Scientist: The site on our target, small ribosomal subunit protein bS6 from Acidithrix, includes the protein's only tryptophan, set in a strand near several charged residues. The binder is an antibody Fv.

Target: MEPLGNQGPEEEYILLRPYELMVILDSRLNDSDSDGIITRVLDLLRKDGNVGRIDRWGRRKLAYEINKVSEGNYSIIEFASTPATVTEISRILSISDGVLRHKIIRLPERIAGRVLAKEALAQE

Starting design: VH: EVKLEESGGGLVQPGGSMKLSCVASGIDFEVYRLSWVRQSPEKGLEWVAEIYLNRFEPATHYAASVKGRFTISRDDSKSSVYLQMNNLRPEDTGIYYCTTDLFFFYGSNYWGQGTSLTVSS VL: DIVLTQSPASLAVSLGQRATISCRASESLEISGVTQINWFQQRPGQPPKLLIYAVSNLASGVPARFSGSGSGTDFSLNIHPMEEDDTAMYFCQQSFYFPRTFGGGTKLEIK

Backbone model:
Amino acid sequence: MEPLGNQGPEEEYILLRPYELMVILDSRLNDSDSDGIITRVLDLLRKDGNVGRIDRWGRRKLAYEINKVSEGNYSIIEFASTPATVTEISRILSISDGVLRHKIIRLPERIAGRVLAKEALAQE
Amino acid sequence: EVKLEESGGGLVQPGGSMKLSCVASGIDFEVYRLSWVRQSPEKGLEWVAEIYLNRFEPATHYAASVKGRFTISRDDSKSSVYLQMNNLRPEDTGIYYCTTDLFFFYGSNYWGQGTSLTVSS
Amino acid sequence: DIVLTQSPASLAVSLGQRATISCRASESLEISGVTQINWFQQRPGQPPKLLIYAVSNLASGVPARFSGSGSGTDFSLNIHPMEEDDTAMYFCQQSFYFPRTFGGGTKLEIK
Repeated sequence: MEPLGNQGPEEEYILLRPYELMVILDSRLNDSDSDGIITRVLDLLRKDGNVGRIDRWGRRKLAYEINKVSEGNYSIIEFASTPATVTEISRILSISDGVLRHKIIRLPERIAGRVLAKEALAQE
Repeated sequence: EVKLEESGGGLVQPGGSMKLSCVASGIDFEVYRLSWVRQSPEKGLEWVAEIYLNRFEPATHYAASVKGRFTISRDDSKSSVYLQMNNLRPEDTGIYYCTTDLFFFYGSNYWGQGTSLTVSS
Repeated sequence: DIVLTQSPASLAVSLGQRATISCRASESLEISGVTQINWFQQRPGQPPKLLIYAVSNLASGVPARFSGSGSGTDFSLNIHPMEEDDTAMYFCQQSFYFPRTFGGGTKLEIK
């Protein structure tokens, strides 16, 4: 079941949009500190959103140096969330030591419809 | 009805080349990530290669045993994924399956029937 | 590479009883409860079919007598009650890291 043409606060389901976060962490971080940064993002998502999957790409060369490093630890996090939560995630990652780069992309509307339908079914 | 159909397998000598194709129908192909998985009695199920959606930078991934020899590619206009296999070895012998997952919703998983590859002199 | 060790390699279960298949990973496969361990069924002459994704979620059309559980490095697939149609090979798979890896498989049959 998908919301149709009405986004008011009185709808039965929270309107979520699908996003992809690419986060590149300093490869010199130990696993505990690295995973700790990811966990903070997941904790925020659990309050107001839904985590899809995490895809651990591992260490990869950067296209160009960031903070005098040429390598980073890539993770892709697929999630659904409100725009406000996306803004908060971006803010936290921007000020987090050990985050070399992050990028959040809103996914195509075709995928958005499927995420909303899955979320609605999960709440029943 | 979702249908994945592999083709291009057969008998080839060691050192030879072969190209596998997989054509999909019944899905919105361009929002699926695609993989090749092979199966043999000796090694069981073995993931070979994976390609993400074209909207992402070409994010391709390979098993170590095939890296540098195999190339995965996709053509969304033909709803097709390909596996170019070069410098084939006897240990590449097996049934090759095309598989696909909906990006973000991995519970939407489909497999073809497989195509057989034999690398032998 | 993540090694998945399945046990047992072969299992015979009476109709109506419980079948339990274990899958142990060589490294932890989760961050804060998010993981990607999947289970596949392969009947003779057929390709694998997804049963369970992300530890415990039933794939579409899969009967509720299949269930999955686990965390960290230890995961299991349960079938209860066992039915004749469940005679097949079963594989666990992790898709949390590259390369994706499969367990060695478990042959399940009626006792």

Colleague: Every structure and binding change here is a computer prediction, not an observation. H: and L: mark the heavy and light chains, each numbered sequentially; target residues, like that tryptophan, W57, have no prefix. The best design so far is the reference.

Scientist: What do H:D28T, H:Y106N and L:I31G do together?

Colleague: Predicted affinity falls sharply, and no reliable complex emerges. In the reference, H:D28 pairs with R110, H:Y106 lies against G52 and R53, and L:I31 against D35, I38 and R56. Removing a charge and shrinking two packing residues may cost too much, but the effects are inseparable.

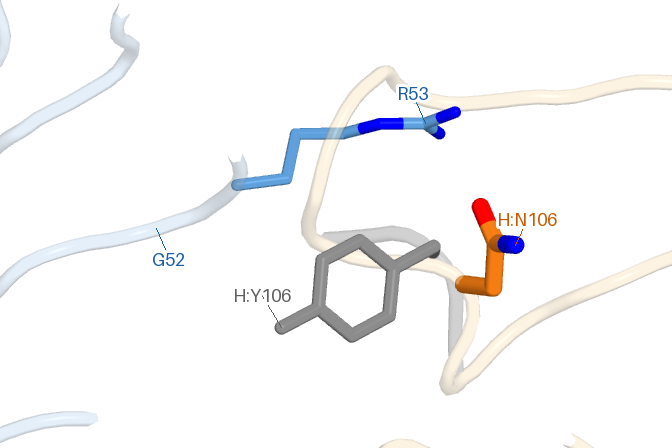
H:Y106N overlaid on the reference complex near G52 and R53, with the old side chain gray, the new orange and target residues blue. Dashes in these pictures mark polar contacts in a single prediction; the discussion ignores those that don't recur across predictions.

Scientist: And H:R33V with L:G33R?

Colleague: This design is far less likely to bind, by the model, and its placement is uncertain. Valine cannot make H:R33's salt bridges to D55 and E78, while L:R33 might repel nearby R46. Either could contribute.

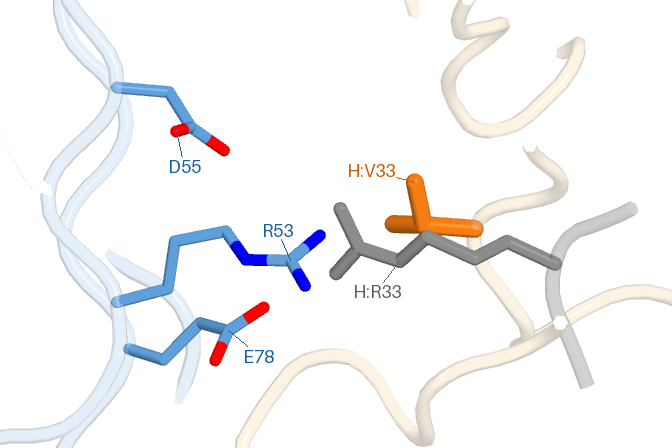
H:R33V with R53, D55 and E78.

Scientist: What about H:Y52M, in CDR-H2?

Colleague: It ranks worse. The tyrosine hydrogen-bonds to D55 and rests on W57, whereas methionine only grazes D55. Losing both contacts plausibly explains it.

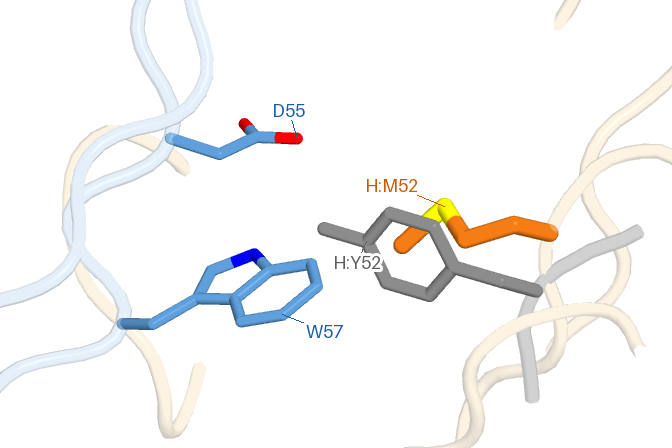
H:Y52M beside D55 and W57.

Scientist: H:V31D, in CDR-H1?

Colleague: Predicted affinity rises, making this the reference. Aspartate keeps valine's contact with I111 and adds a salt bridge to R110, so an acid seems to suit this arginine-bearing loop.

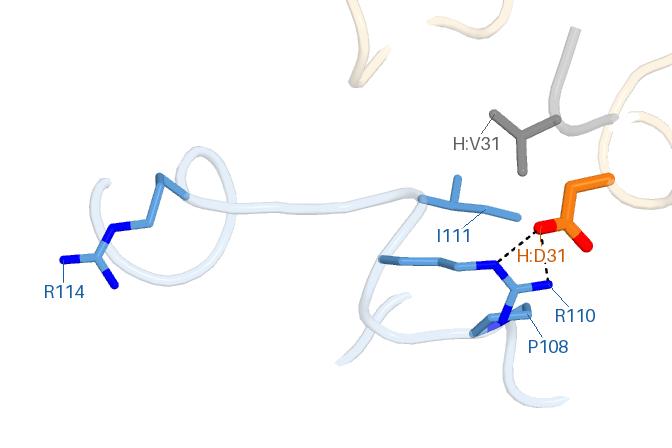
H:V31D with P108, R110, I111 and R114.

Scientist: How do H:R55Y, H:E57D and L:V34T fare?

Colleague: That design is expected to be a weaker binder. H:Y55 gains packing on L107 and P108, but H:D57 makes no lasting contact, and L:T34 trades valine's packing on L42 and V51 for a hydrogen bond to R46. A polar group may suit that greasy patch poorly, though nothing isolates it.

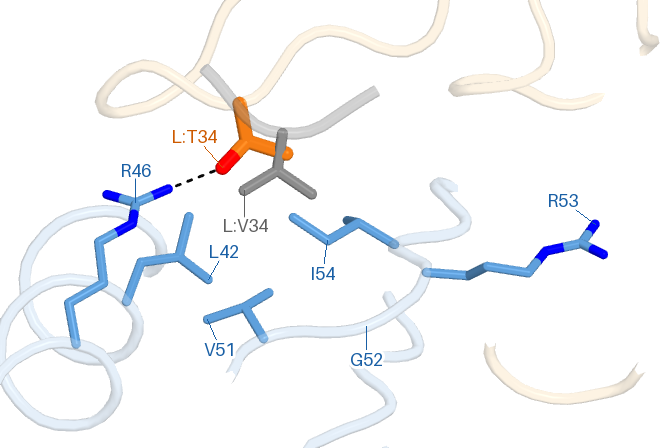
L:V34T near L42, R46, V51 and I54.

Scientist: H:Y106S with L:S95I?

Colleague: The pair ranks better and is carried forward. Serine keeps tyrosine's hydrogen bond to the I111 backbone and gains a backbone bond with A112, perhaps because a small residue lets the loop approach. L:I95 packs on R53, where serine made a backbone bond. Either may help, even as H:E30 and H:D31 lose their salt bridges to R110.

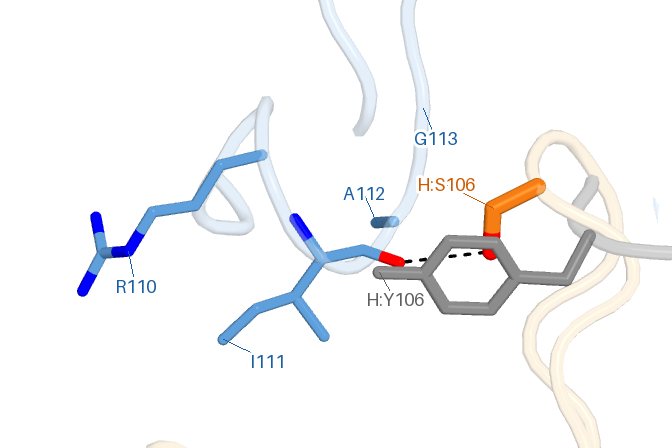
H:Y106S beside R110, I111, A112 and G113.

Scientist: L:F96L, in CDR-L3?

Colleague: Predicted affinity holds steady, so the reference stays. Leucine loses packing on R56 but retains I54 and the backbone bond to R56, suggesting the ring is dispensable.

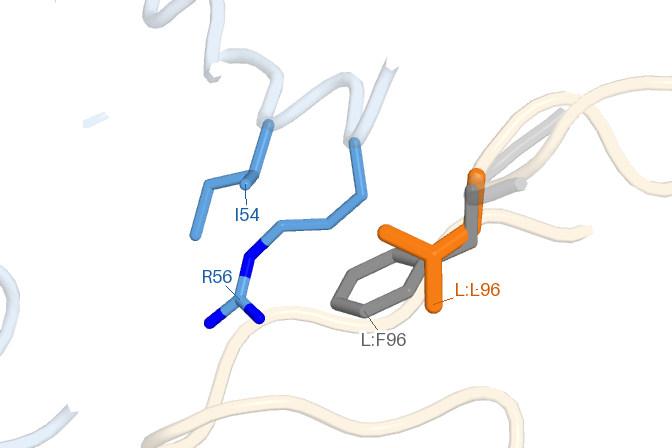
L:F96L with I54 and R56.

Scientist: Take H:Y52A, H:F56Y and H:D101E.

Colleague: Together they rank worse. Alanine loses tyrosine's contacts with E20 and W57. H:Y56 keeps M22 but leaves K103 and I105 for E20 and I76, while H:E101 still pairs with R53. The CDR-H2 losses are plausible but unproven causes.

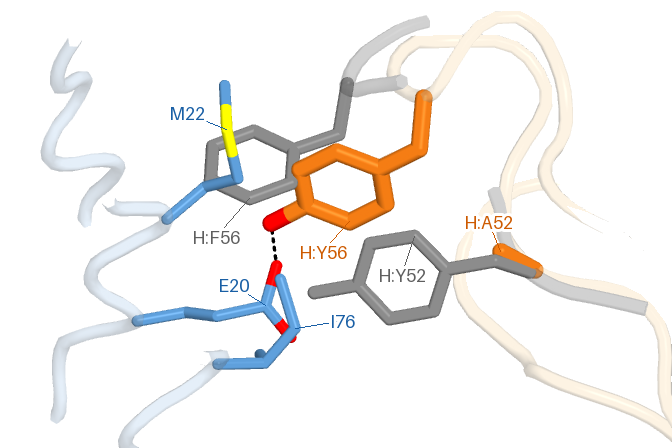
H:F56Y and H:Y52A near E20, M22 and I76, with the old binder overlaid on the new complex.

Scientist: What of H:L53T, L:V34Y and L:F98M?

Colleague: This is expected to be a stronger binder and becomes the reference. L:Y34 adds R46 to valine's packing on L42, V51 and I54. L:M98 stays on W57 and gains a backbone bond with R56. H:T53 has no stable contact, where leucine merely brushed E20. The credit cannot be divided from this design alone.

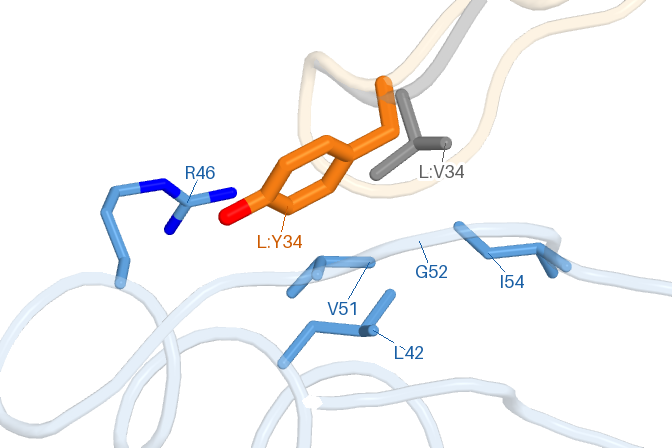
L:V34Y among L42, R46, V51 and I54.

Scientist: And H:Y52N?

Colleague: It ranks about level and is not kept. Asparagine only skims W57, where tyrosine packs. This reference's tyrosine makes no hydrogen bond, so there may be less to lose than with the earlier methionine substitution.

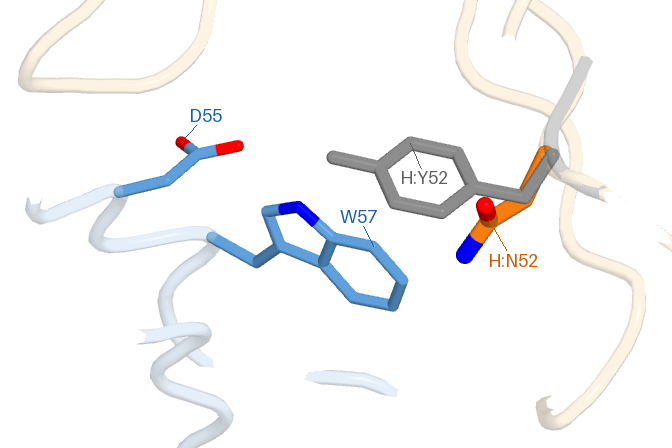
H:Y52N near D55 and W57.

Scientist: Suppose we revert, with L:Y34V?

Colleague: Predicted affinity is essentially unchanged, and tyrosine stays. Valine gives up R46 but still covers L42, V51 and I54. The earlier gain therefore probably owes more to H:L53T or L:F98M.

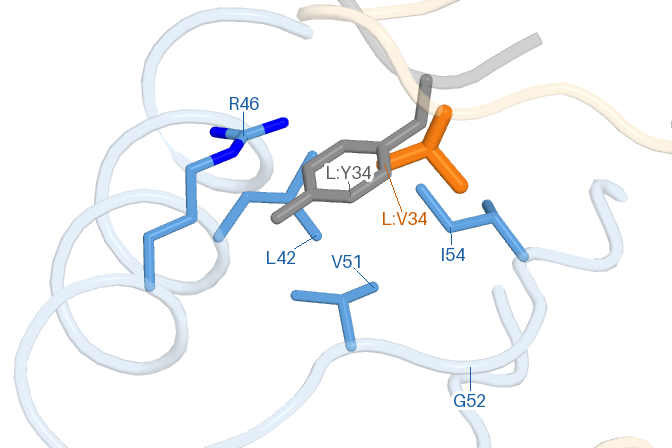
L:Y34V with L42, R46, V51 and I54.

Scientist: H:R55I, H:F105Q and L:F96L?

Colleague: The design is less likely to bind, by the model. H:F105 packs broadly, including on V51, F79, A80 and V115, while glutamine retains only G52. I suspect that loss, since H:I55, like the arginine, makes only glancing contact, and L:F96L alone was neutral earlier.

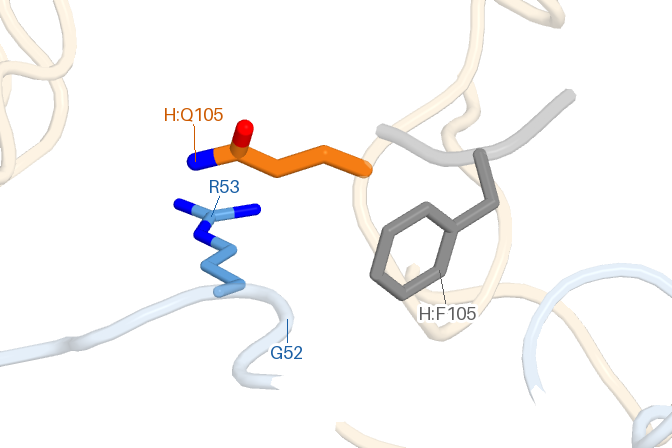
H:F105Q near G52 and R53, with the old binder overlaid on the new complex.

Scientist: How about H:R33K with H:F104M?

Colleague: The ranking hardly moves, so neither is adopted. Lysine preserves arginine's current salt bridge to E20. Methionine, like phenylalanine, packs on G52 and R53 and makes a backbone bond to E78. Similar chemistry appears sufficient.

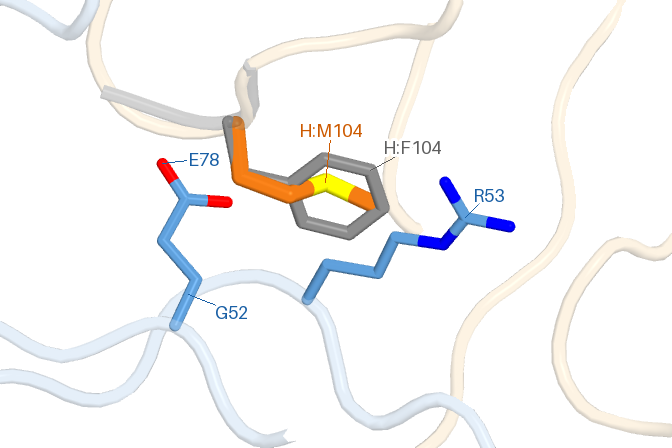
H:F104M with G52, R53 and E78.

Scientist: H:F105Y and L:F96Y?

Colleague: They leave predicted affinity about the same, and the reference stands. H:Y105 keeps most of the ring's packing and adds hydrogen bonds to N50, G52 and A80; L:Y96 adds one to R56. New hydrogen bonds may merely repay the cost of removing water from the hydroxyls.

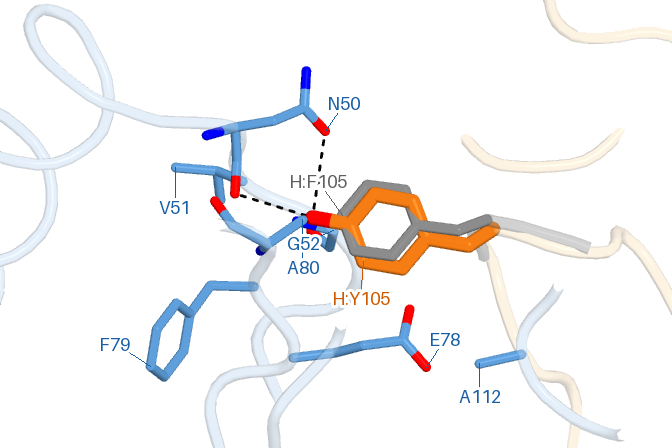
H:F105Y among N50, G52, E78, F79 and A80.

Scientist: H:S106T, in CDR-H3?

Colleague: It is about as likely to bind, by the model, and serine remains. Threonine packs on A112 instead of hydrogen-bonding to the I111 and A112 backbones, so those bonds seem replaceable.

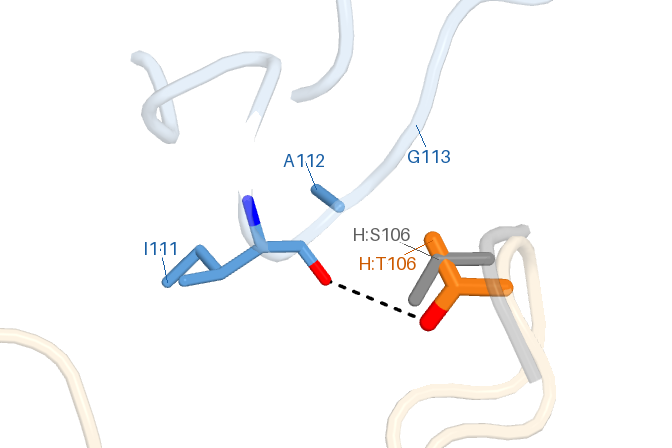
H:S106T beside I111, A112 and G113.

Scientist: And H:F56I with H:D101Q?

Colleague: This ranks alongside the reference without replacing it. Isoleucine gives up the ring's packing on E20, M22, K103 and I105, and glutamine turns the R53 salt bridge into a hydrogen bond. The contacts don't explain why that costs so little.

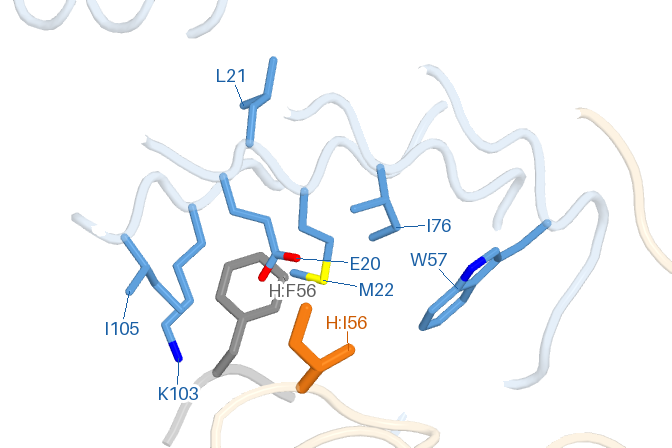
H:F56I near E20, M22, W57, K103 and I105.

Scientist: What about H:Y52F, H:F103Y and L:Y97F?

Colleague: Predicted affinity stays level, and none is kept. H:F52 and L:F97 still rest on W57 and R56 respectively, apparently needing no hydroxyl. H:Y103 keeps I111 and exchanges A112 for E78 and L107.

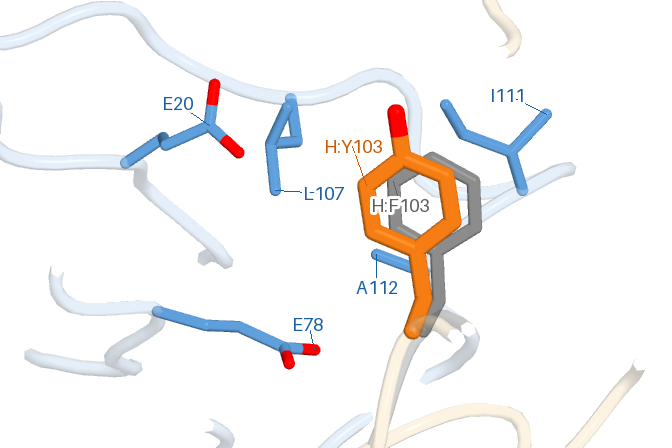
H:F103Y with E78, L107, I111 and A112.

Scientist: Which design is best overall?

Colleague: The one carrying H:V31D, H:L53T, H:Y106S, L:V34Y, L:S95I and L:F98M. It ranks far better than the start, with a confidently modelled interface.

Final design: VH: EVKLEESGGGLVQPGGSMKLSCVASGIDFEDYRLSWVRQSPEKGLEWVAEIYTNRFEPATHYAASVKGRFTISRDDSKSSVYLQMNNLRPEDTGIYYCTTDLFFFSGSNYWGQGTSLTVSS VL: DIVLTQSPASLAVSLGQRATISCRASESLEISGYTQINWFQQRPGQPPKLLIYAVSNLASGVPARFSGSGSGTDFSLNIHPMEEDDTAMYFCQQIFYMPRTFGGGTKLEIK

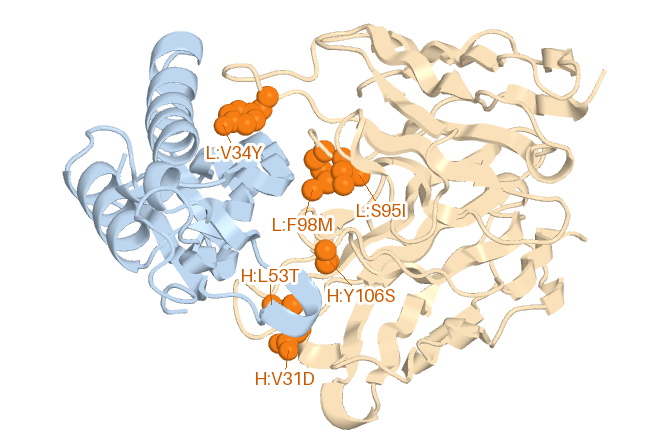
The final complex, with target pale blue, binder pale orange and side chains that differ from the start as orange spheres.

Scientist: So what does this target want from a binder?

Colleague: The predictions favor a broad nonpolar surface edged with polar contacts. That means an aromatic ring at H:105 against V51, F79, A80 and V115, a bulky hydrophobe at H:104, and nonpolar side chains at L:31 and L:34 around L42 and I54. CDR-L3 lies along I54 to W57, with backbone bonds to R56 and a tolerant hydrophobic position at L:96.

They also favor an acid at H:31, though its salt bridge does not persist, and accept a small residue at H:106 and either arginine or lysine at H:33. Methionine at H:52 is disfavored in the starting design. Removing the H:33 charge, truncating L:31, or putting threonine at L:34 or glutamine at H:105 looks risky, although each appears only alongside other substitutions.